# Reading a Nanobody Interface, Mutation by Mutation

A tryptophan sits on a helix near the C-terminus of our target, a probable inosine/xanthosine triphosphatase. Around it lie hydrophobic side chains, charged loops and both ends of the chain. What should a nanobody offer such a surface?

Target sequence: MQIQVGSQNPTKIQAVKEMFPNIDVIGVQAESGVSAQPFSDEETKLGAITRAKYCAMNNPYTIGVGLEGGVMYIDNELYLCNWGALVTPENDIITASGARIKIPNDVEEGLLKNIELGELMDTYAEKKDVSKKEGAIGIFTNQLITRKEMFRHVVTLLKGQWMLLNSNNH

Starting nanobody: EVQLVESGGGLVQPGGSLTLSCAASGFNFSAYTMAWYRQAPGKKRELVAYITIRGIIFYMKSVKGRFTISRDNAKNSVYLQMNSLRAEDTAVYYCAAFSIAYDELYWGQGTLVTVSS

Modelled complex:
């Protein structure tokens, strides 16, 4: 039995490995079934679920994990969001969302003009003379939060829900 | 203390059958996936079969159709019925109990199965 992460991104894979140290964890390429830049919680969540199901369904008796980043609106302000999904050995689907952070208006304007978030973050980081290594979450938190920490937090929420699902028997 | 105690190993001729049993104590048996592993001399330990808490079963390809895993939660026991045994099935067989969500893994002492003329 192994965990498959529906991404080949090393940071996502390592975040899952840290939370499940006693099982083999590998990354596989998986399609999200959504746009490259999801623009809602619903679309971002669906992307995470699709990746997790792909891993679990295409490899019987494999635990599937999907992690998807996106953006979404709250009160007409654009926020960064991310979602995770985990398909258990019992075929239960567990989902969670990570922290939200407001996207500056000038970055929002670029996204609405169909400029990729990565390109906007490169420009923003250059203008502010800050590191872009940790992407949007690093830039918008002044490097207090890394990309791995962001993903690991979602994986922690998924694991905790899975533990709770089984707690009455444990 | 957690205990997993295997029994039923022994010497058997090719084409023969054995039933392995594993009796568990010291934990809530019904909350754990139960598994059989085996290790032949000079080889790594390999997963043979498991059965989850809701009865979802896996078999390694080489034993599928010949081996049957089952569990009895009332007796805190897991079984491996081995039919049509072959020389390559010769190994020490280990009972295991695990919960991936809780990072828990327990092992039995192993029982030797020898398939030989």
């Amino acid at each position: 039995m192994q965990i498959q992460v529906g991404s080949q991104n090393p940071t996502k894979i390592q975040a899952v490995k840290e939370m499940f140290p006693n099982i083999d964890v590998i990354g596989v390429q998986a399609e999200s079934g959504v746009s490259a830049q999801p623009f809602s919680d619903e679309e971002t969540k669906l992307g995470a679920i699709t990746r997790a199901k792909y891993c679990a369904m295409n490899n019987p008796y494999t635990i599937g994990v999907g992690l998807e980043g996106g953006v979404m609106y709250i009160d007409n302000e654009l926020y960064l969001c991310n979602w995770g999904a985990l398909v258990t050995p019992e075929n239960d689907i567990i989902t969670a969302s990570g922290a939200r952070i407001k996207i500056p208006n000038d970055v929002e304007e670029g996204l609405l003009k169909n400029i990729e978030l990565g390109e906007l973050m490169d420009t923003y980081a250059e203008k502010k003379d800050v590191s872009k290594k940790e992407g949007a979450i690093g830039i918008f938190t002044n490097q207090l939060i890394t990309r791995k920490e962001m993903f690991r937090h979602v994986v922690t929420l998924l694991k905790g829900q899975w533990m709770l699902l089984n707690s009455n028997n444990h | 203390e957690v205990q997993l105690v295997e029994s039923g190993g022994g010497l058997v001729q090719p084409g023969g059958s054995l039933t392995l049993s594993c009796a568990a104590s010291g934990f809530n048996f019904s909350a754990y996936t139960m598994a059989w592993y085996r290790q032949a001399p000079g080889k790594k330990r390999e997963l043979v079969a498991y059965i989850t808490i809701r009865g979802i079963i896996f078999y390694m390809k080489s034993v599928k159709g010949r081996f049957t895993i089952s569990r009895d939660n009332a007796k805190n026991s897991v079984y491996l019925q081995m039919n049509s045994l072959r020389a390559e099935d010769t190994a020490v067989y280990y009972c295991a109990a695990f919960s991936i969500a809780y990072d828990e893994l327990y092992w039995g002492q192993g029982t030797l199965v020898t398939v030989s003329s």

Nothing here is measured in a laboratory: structures and outcomes alike are computed. Numbering runs sequentially along each chain, not by an antibody scheme. Each round makes one mutation in the parent sequence, the best binder so far.

## 1. R54N

Q: The binder's R54, in CDR2, rests against target E90, makes a backbone hydrogen bond to it, and forms a salt bridge with target D92. What does R54N do?

A: Predicted affinity decreases sharply, and no reliable pose emerges. Short, neutral asparagine probably cannot serve this acidic patch.

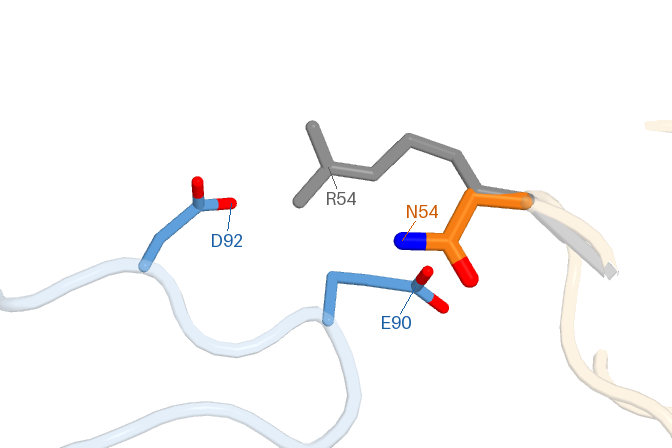
R54N laid onto the parent's pose, with the old side chain gray, the new one orange, and target E90 and D92 blue. Only one of the repeated predictions is pictured each time, with dashes for its possible hydrogen bonds; only those that persist from model to model count as bonds in the text.

## 2. R54K

Q: R54K puts lysine in place of the same arginine, facing target E90 and D92. How does it compare?

A: It ranks about the same, so the parent sequence stays. Lysine reproduces arginine's contacts, and binder T52 gains packing against target E90. A long, positive side chain seems to be what counts.

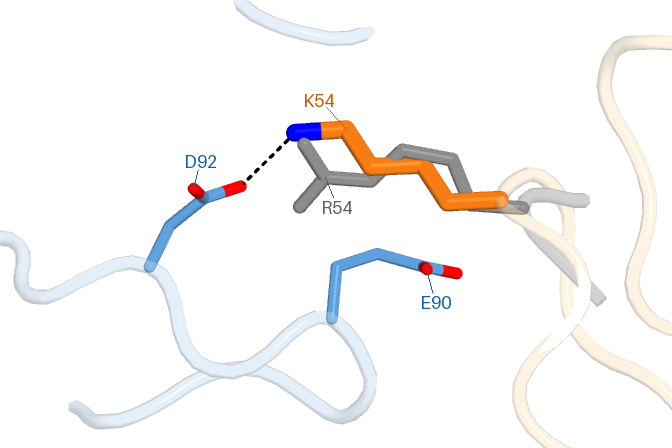
R54K beside target E90 and D92.

## 3. A101E

Q: In CDR3, binder A101 lies against the target helix at W162 and M163. What follows from A101E?

A: The mutation is expected to reduce affinity greatly, and the binder cannot be placed with confidence. Glutamate likely brings too much bulk and charge to a close hydrophobic contact.

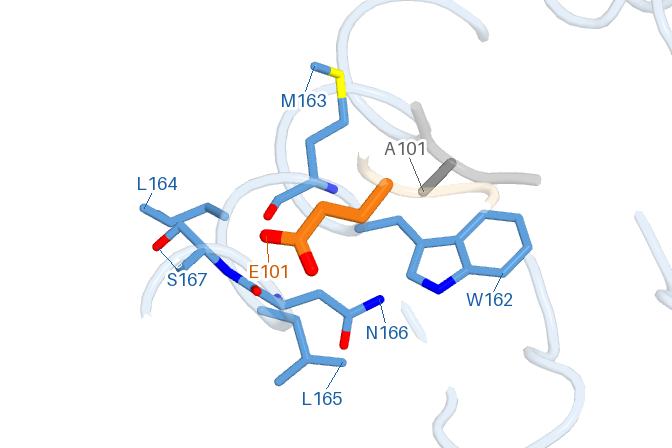
A101E overlaid on the parent's pose, along target W162 to S167.

## 4. N28H

Q: Binder N28, in CDR1, hydrogen-bonds to the backbone of target N169. What would you expect of N28H?

A: It ranks far worse, with no dependable pose. Histidine can also form hydrogen bonds, but its ring may not suit the geometry here.

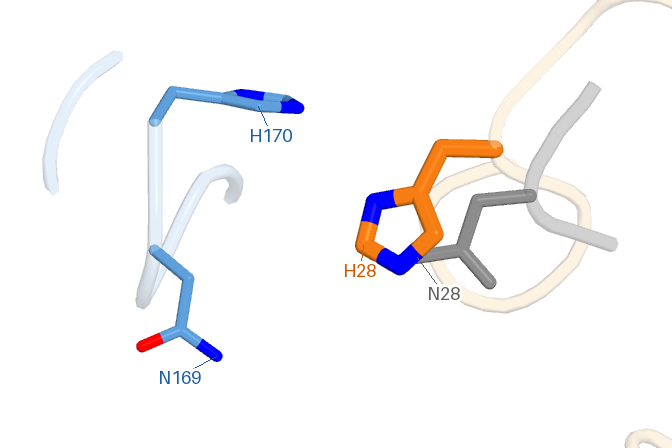
N28H near target N169 and H170.

## 5. I53R

Q: Binder I53, in CDR2, only grazes target E90 and N166. How does I53R fare?

A: Predicted affinity is essentially unchanged, and isoleucine stays. Arginine makes a salt bridge and a backbone hydrogen bond with target E90, plus a hydrogen bond to target N166. Binder N28 and T52 also gain packing. The cost of taking these polar groups out of water may cancel the benefit.

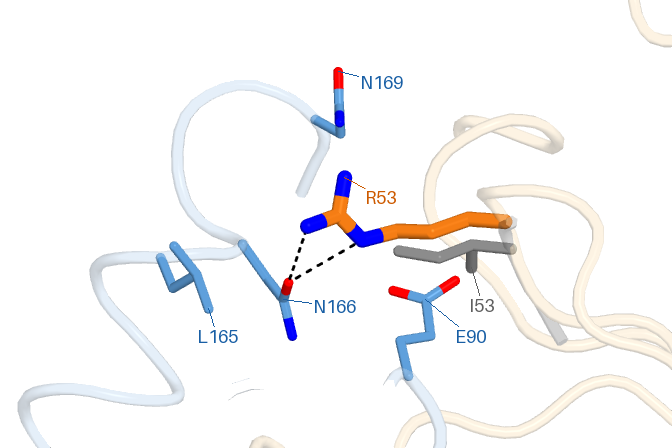
I53R among target E90, L165, N166 and N169.

## 6. I100L

Q: Binder I100, in CDR3, nestles among target M1, F20, I23, I63 and W162. What happens with its isomer, in I100L?

A: The variant underperforms badly in silico, and its placement is uncertain. Since leucine is similarly hydrophobic, the pocket probably selects for where the side chain branches.

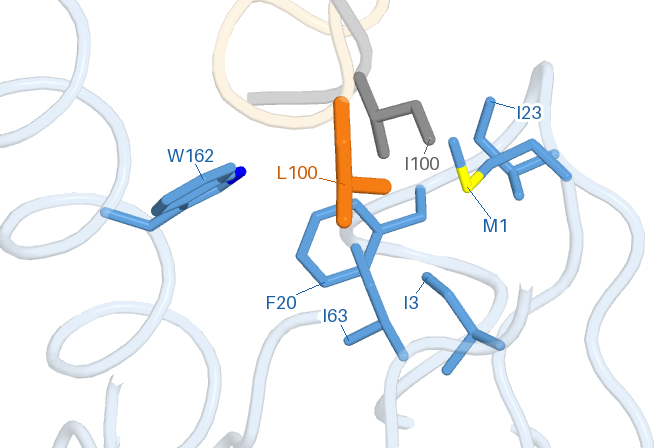
I100L amid target M1, I3, F20, I23, I63 and W162.

## 7. D103N

Q: Binder D103, in CDR3, has a backbone hydrogen bond to target N22 and a salt bridge with target K159. Where does D103N rank?

A: Far worse, and without a trustworthy pose. Asparagine is nearly the same size, which suggests that the charged carboxylate matters.

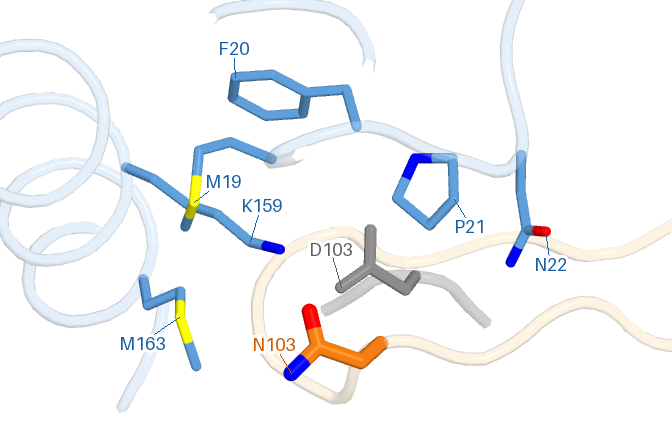
D103N set on the parent's pose, near target F20, P21, N22 and K159.

## 8. R54H

Q: Return to binder R54 and its target partners, E90 and D92. What about R54H?

A: Predicted affinity decreases steeply, and no convincing complex forms. Like asparagine, histidine is shorter than lysine and mostly uncharged, consistent with a need for reach and positive charge.

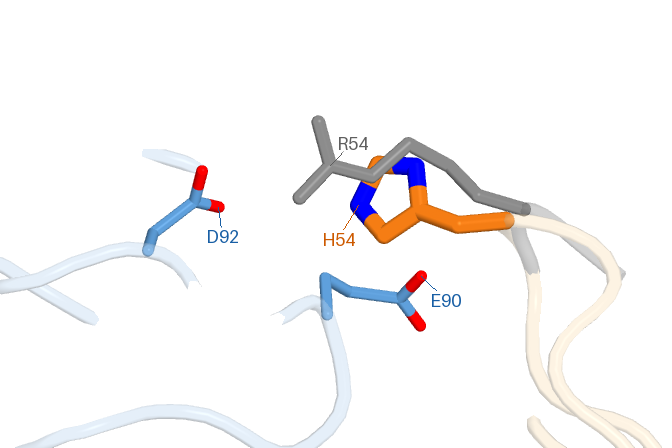
R54H superimposed on the parent's pose, beside target E90 and D92.

## 9. Y102N

Q: Binder Y102, in CDR3, lies against target M163 and H170 and hydrogen-bonds to the M163 backbone. What does Y102N bring?

A: It ranks worse, and its pose is unresolved. A small amide probably cannot replace the ring's broad surface or reach the same backbone.

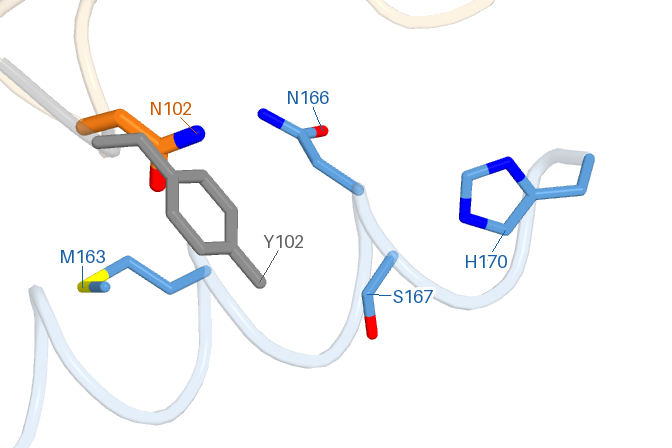
Y102N with target M163, N166, S167 and H170.

## 10. Y102S

Q: Y102S swaps that tyrosine, against target M163 and H170, for another hydroxyl-bearing residue. What is your guess?

A: This is expected to reduce affinity greatly, with no reliable pose to inspect. Both replacements suggest that a polar group needs the ring to position it and supply packing.

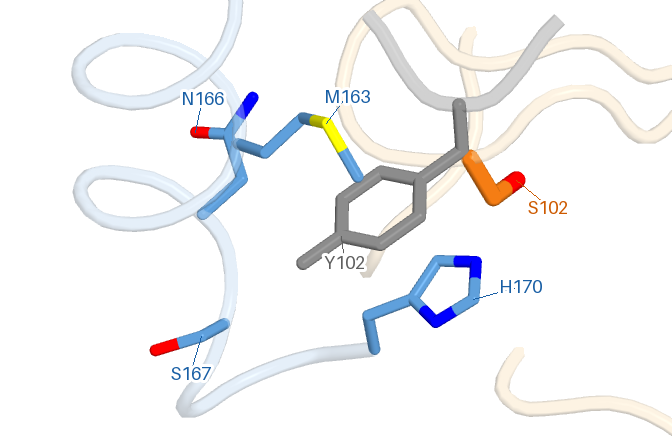
Y102S laid onto the parent's pose, near target M163 and H170.

## 11. F98A

Q: Binder F98, in CDR3, leans on M1 at the target's N-terminus. What comes of F98A?

A: It outperforms the parent sequence in silico and is carried forward. Alanine makes no consistent contact itself. However, binder Y37 now hydrogen-bonds to the backbone of target M1, while binder L47 and T52 pack against target Y61 and E90, respectively. Binder D103 loses its salt bridge with target K159. Removing the ring may let the framework settle closer.

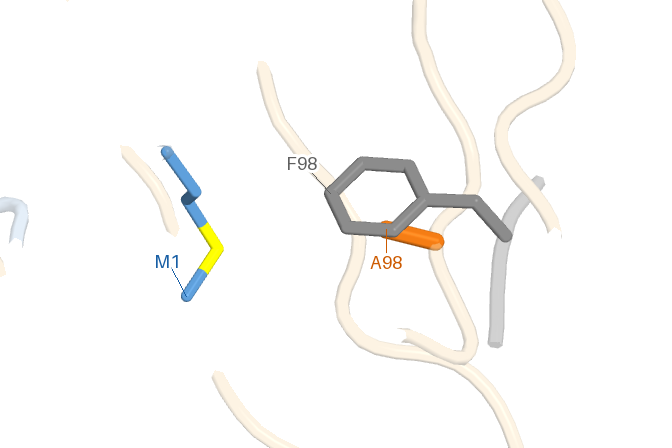
F98A next to target M1.

## 12. D103Y

Q: Binder D103 now sits against target F20, P21 and N22, hydrogen-bonding to N22's backbone and side chain. How does D103Y do?

A: It ranks far worse, leaving the binding arrangement in doubt. Tyrosine lacks the carboxylate and is probably too large for this loop.

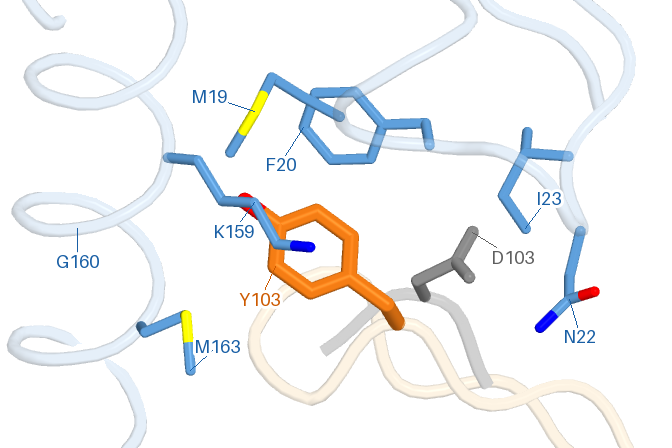
D103Y overlaid on the parent's pose, near target F20, N22 and K159.

## 13. F58N

Q: Binder F58, in CDR2, covers target P60 and Y61. What is the effect of F58N?

A: Predicted affinity increases, and the mutation joins the parent sequence. Asparagine only brushes target P60, while binder T52 gains contact with target P89. The contacts do not clearly explain the gain, though a smaller residue may let CDR2 sit more comfortably.

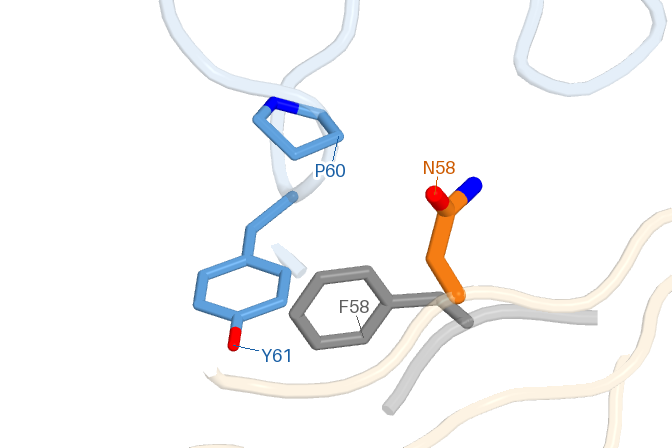
F58N beside target P60 and Y61.

## 14. I56L

Q: Binder I56, in CDR2, touches target E90. What does moving its branch, in I56L, do?

A: It is expected to enhance affinity, and it is kept. Leucine reaches both P89 and E90 of the target, perhaps fitting that loop better. Binder T33 and I100 gain packing against target Y61, and binder A98 against target M1. Binder Y50, T52 and I53 give up contacts with target M1, P89 and E90, respectively, so the benefit may not be purely local.

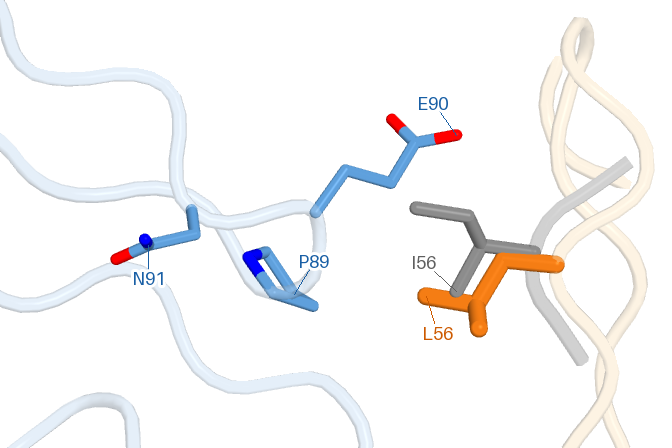
I56L alongside target P89, E90 and N91.

## 15. D103L

Q: Binder D103 still contacts target F20 and P21 and hydrogen-bonds to target N22. What about D103L?

A: It underperforms by a wide margin in silico and has no credible pose, so aspartate stays. Leucine's side chain cannot hydrogen-bond, and the missing carboxylate is again the likely problem.

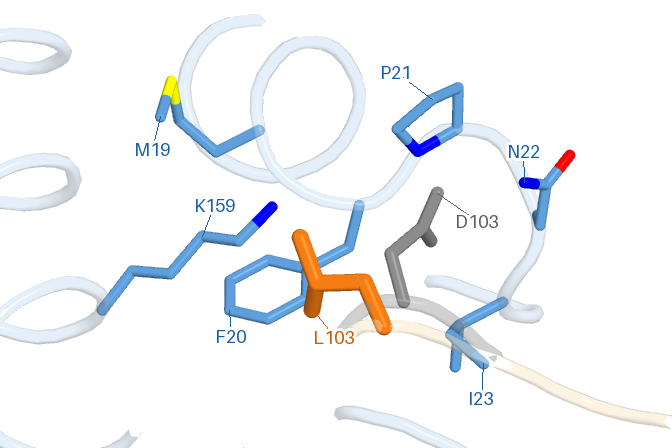
D103L set on the parent's pose, near target F20, P21 and N22.

## What the target wants

The best design carries F98A, F58N and I56L, and ranks far better than the start in silico.

Final nanobody: EVQLVESGGGLVQPGGSLTLSCAASGFNFSAYTMAWYRQAPGKKRELVAYITIRGLINYMKSVKGRFTISRDNAKNSVYLQMNSLRAEDTAVYYCAAASIAYDELYWGQGTLVTVSS

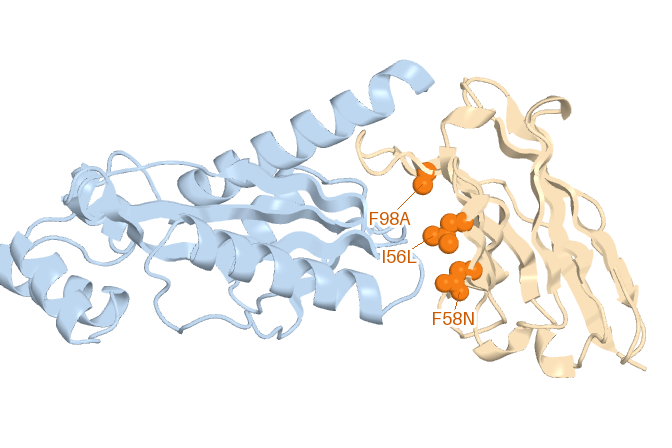
The final complex, with the target pale blue, the binder pale orange, and the side chains changed by I56L, F58N and F98A as orange spheres.

In the binder's CDR3, the predictions favor isoleucine at 100 for the hydrophobic pocket beside target W162, a small alanine at 101 against the helix, and tyrosine at 102 across target M163 and H170. At 103 they favor aspartate, which engages target N22 and is preferred even once its salt bridge is gone.

In CDR2, they favor a long positive side chain at 54 for target E90 and D92, and leucine at 56 for target P89 and E90. In CDR1, asparagine at 28 suits the backbone of target N169.

They disfavor phenylalanine at binder positions 58 and 98, glutamate at 101, shorter neutral residues at 54, and small polar ones at 102. Even swaps that look conservative, such as I100L and D103N, carry a large predicted cost.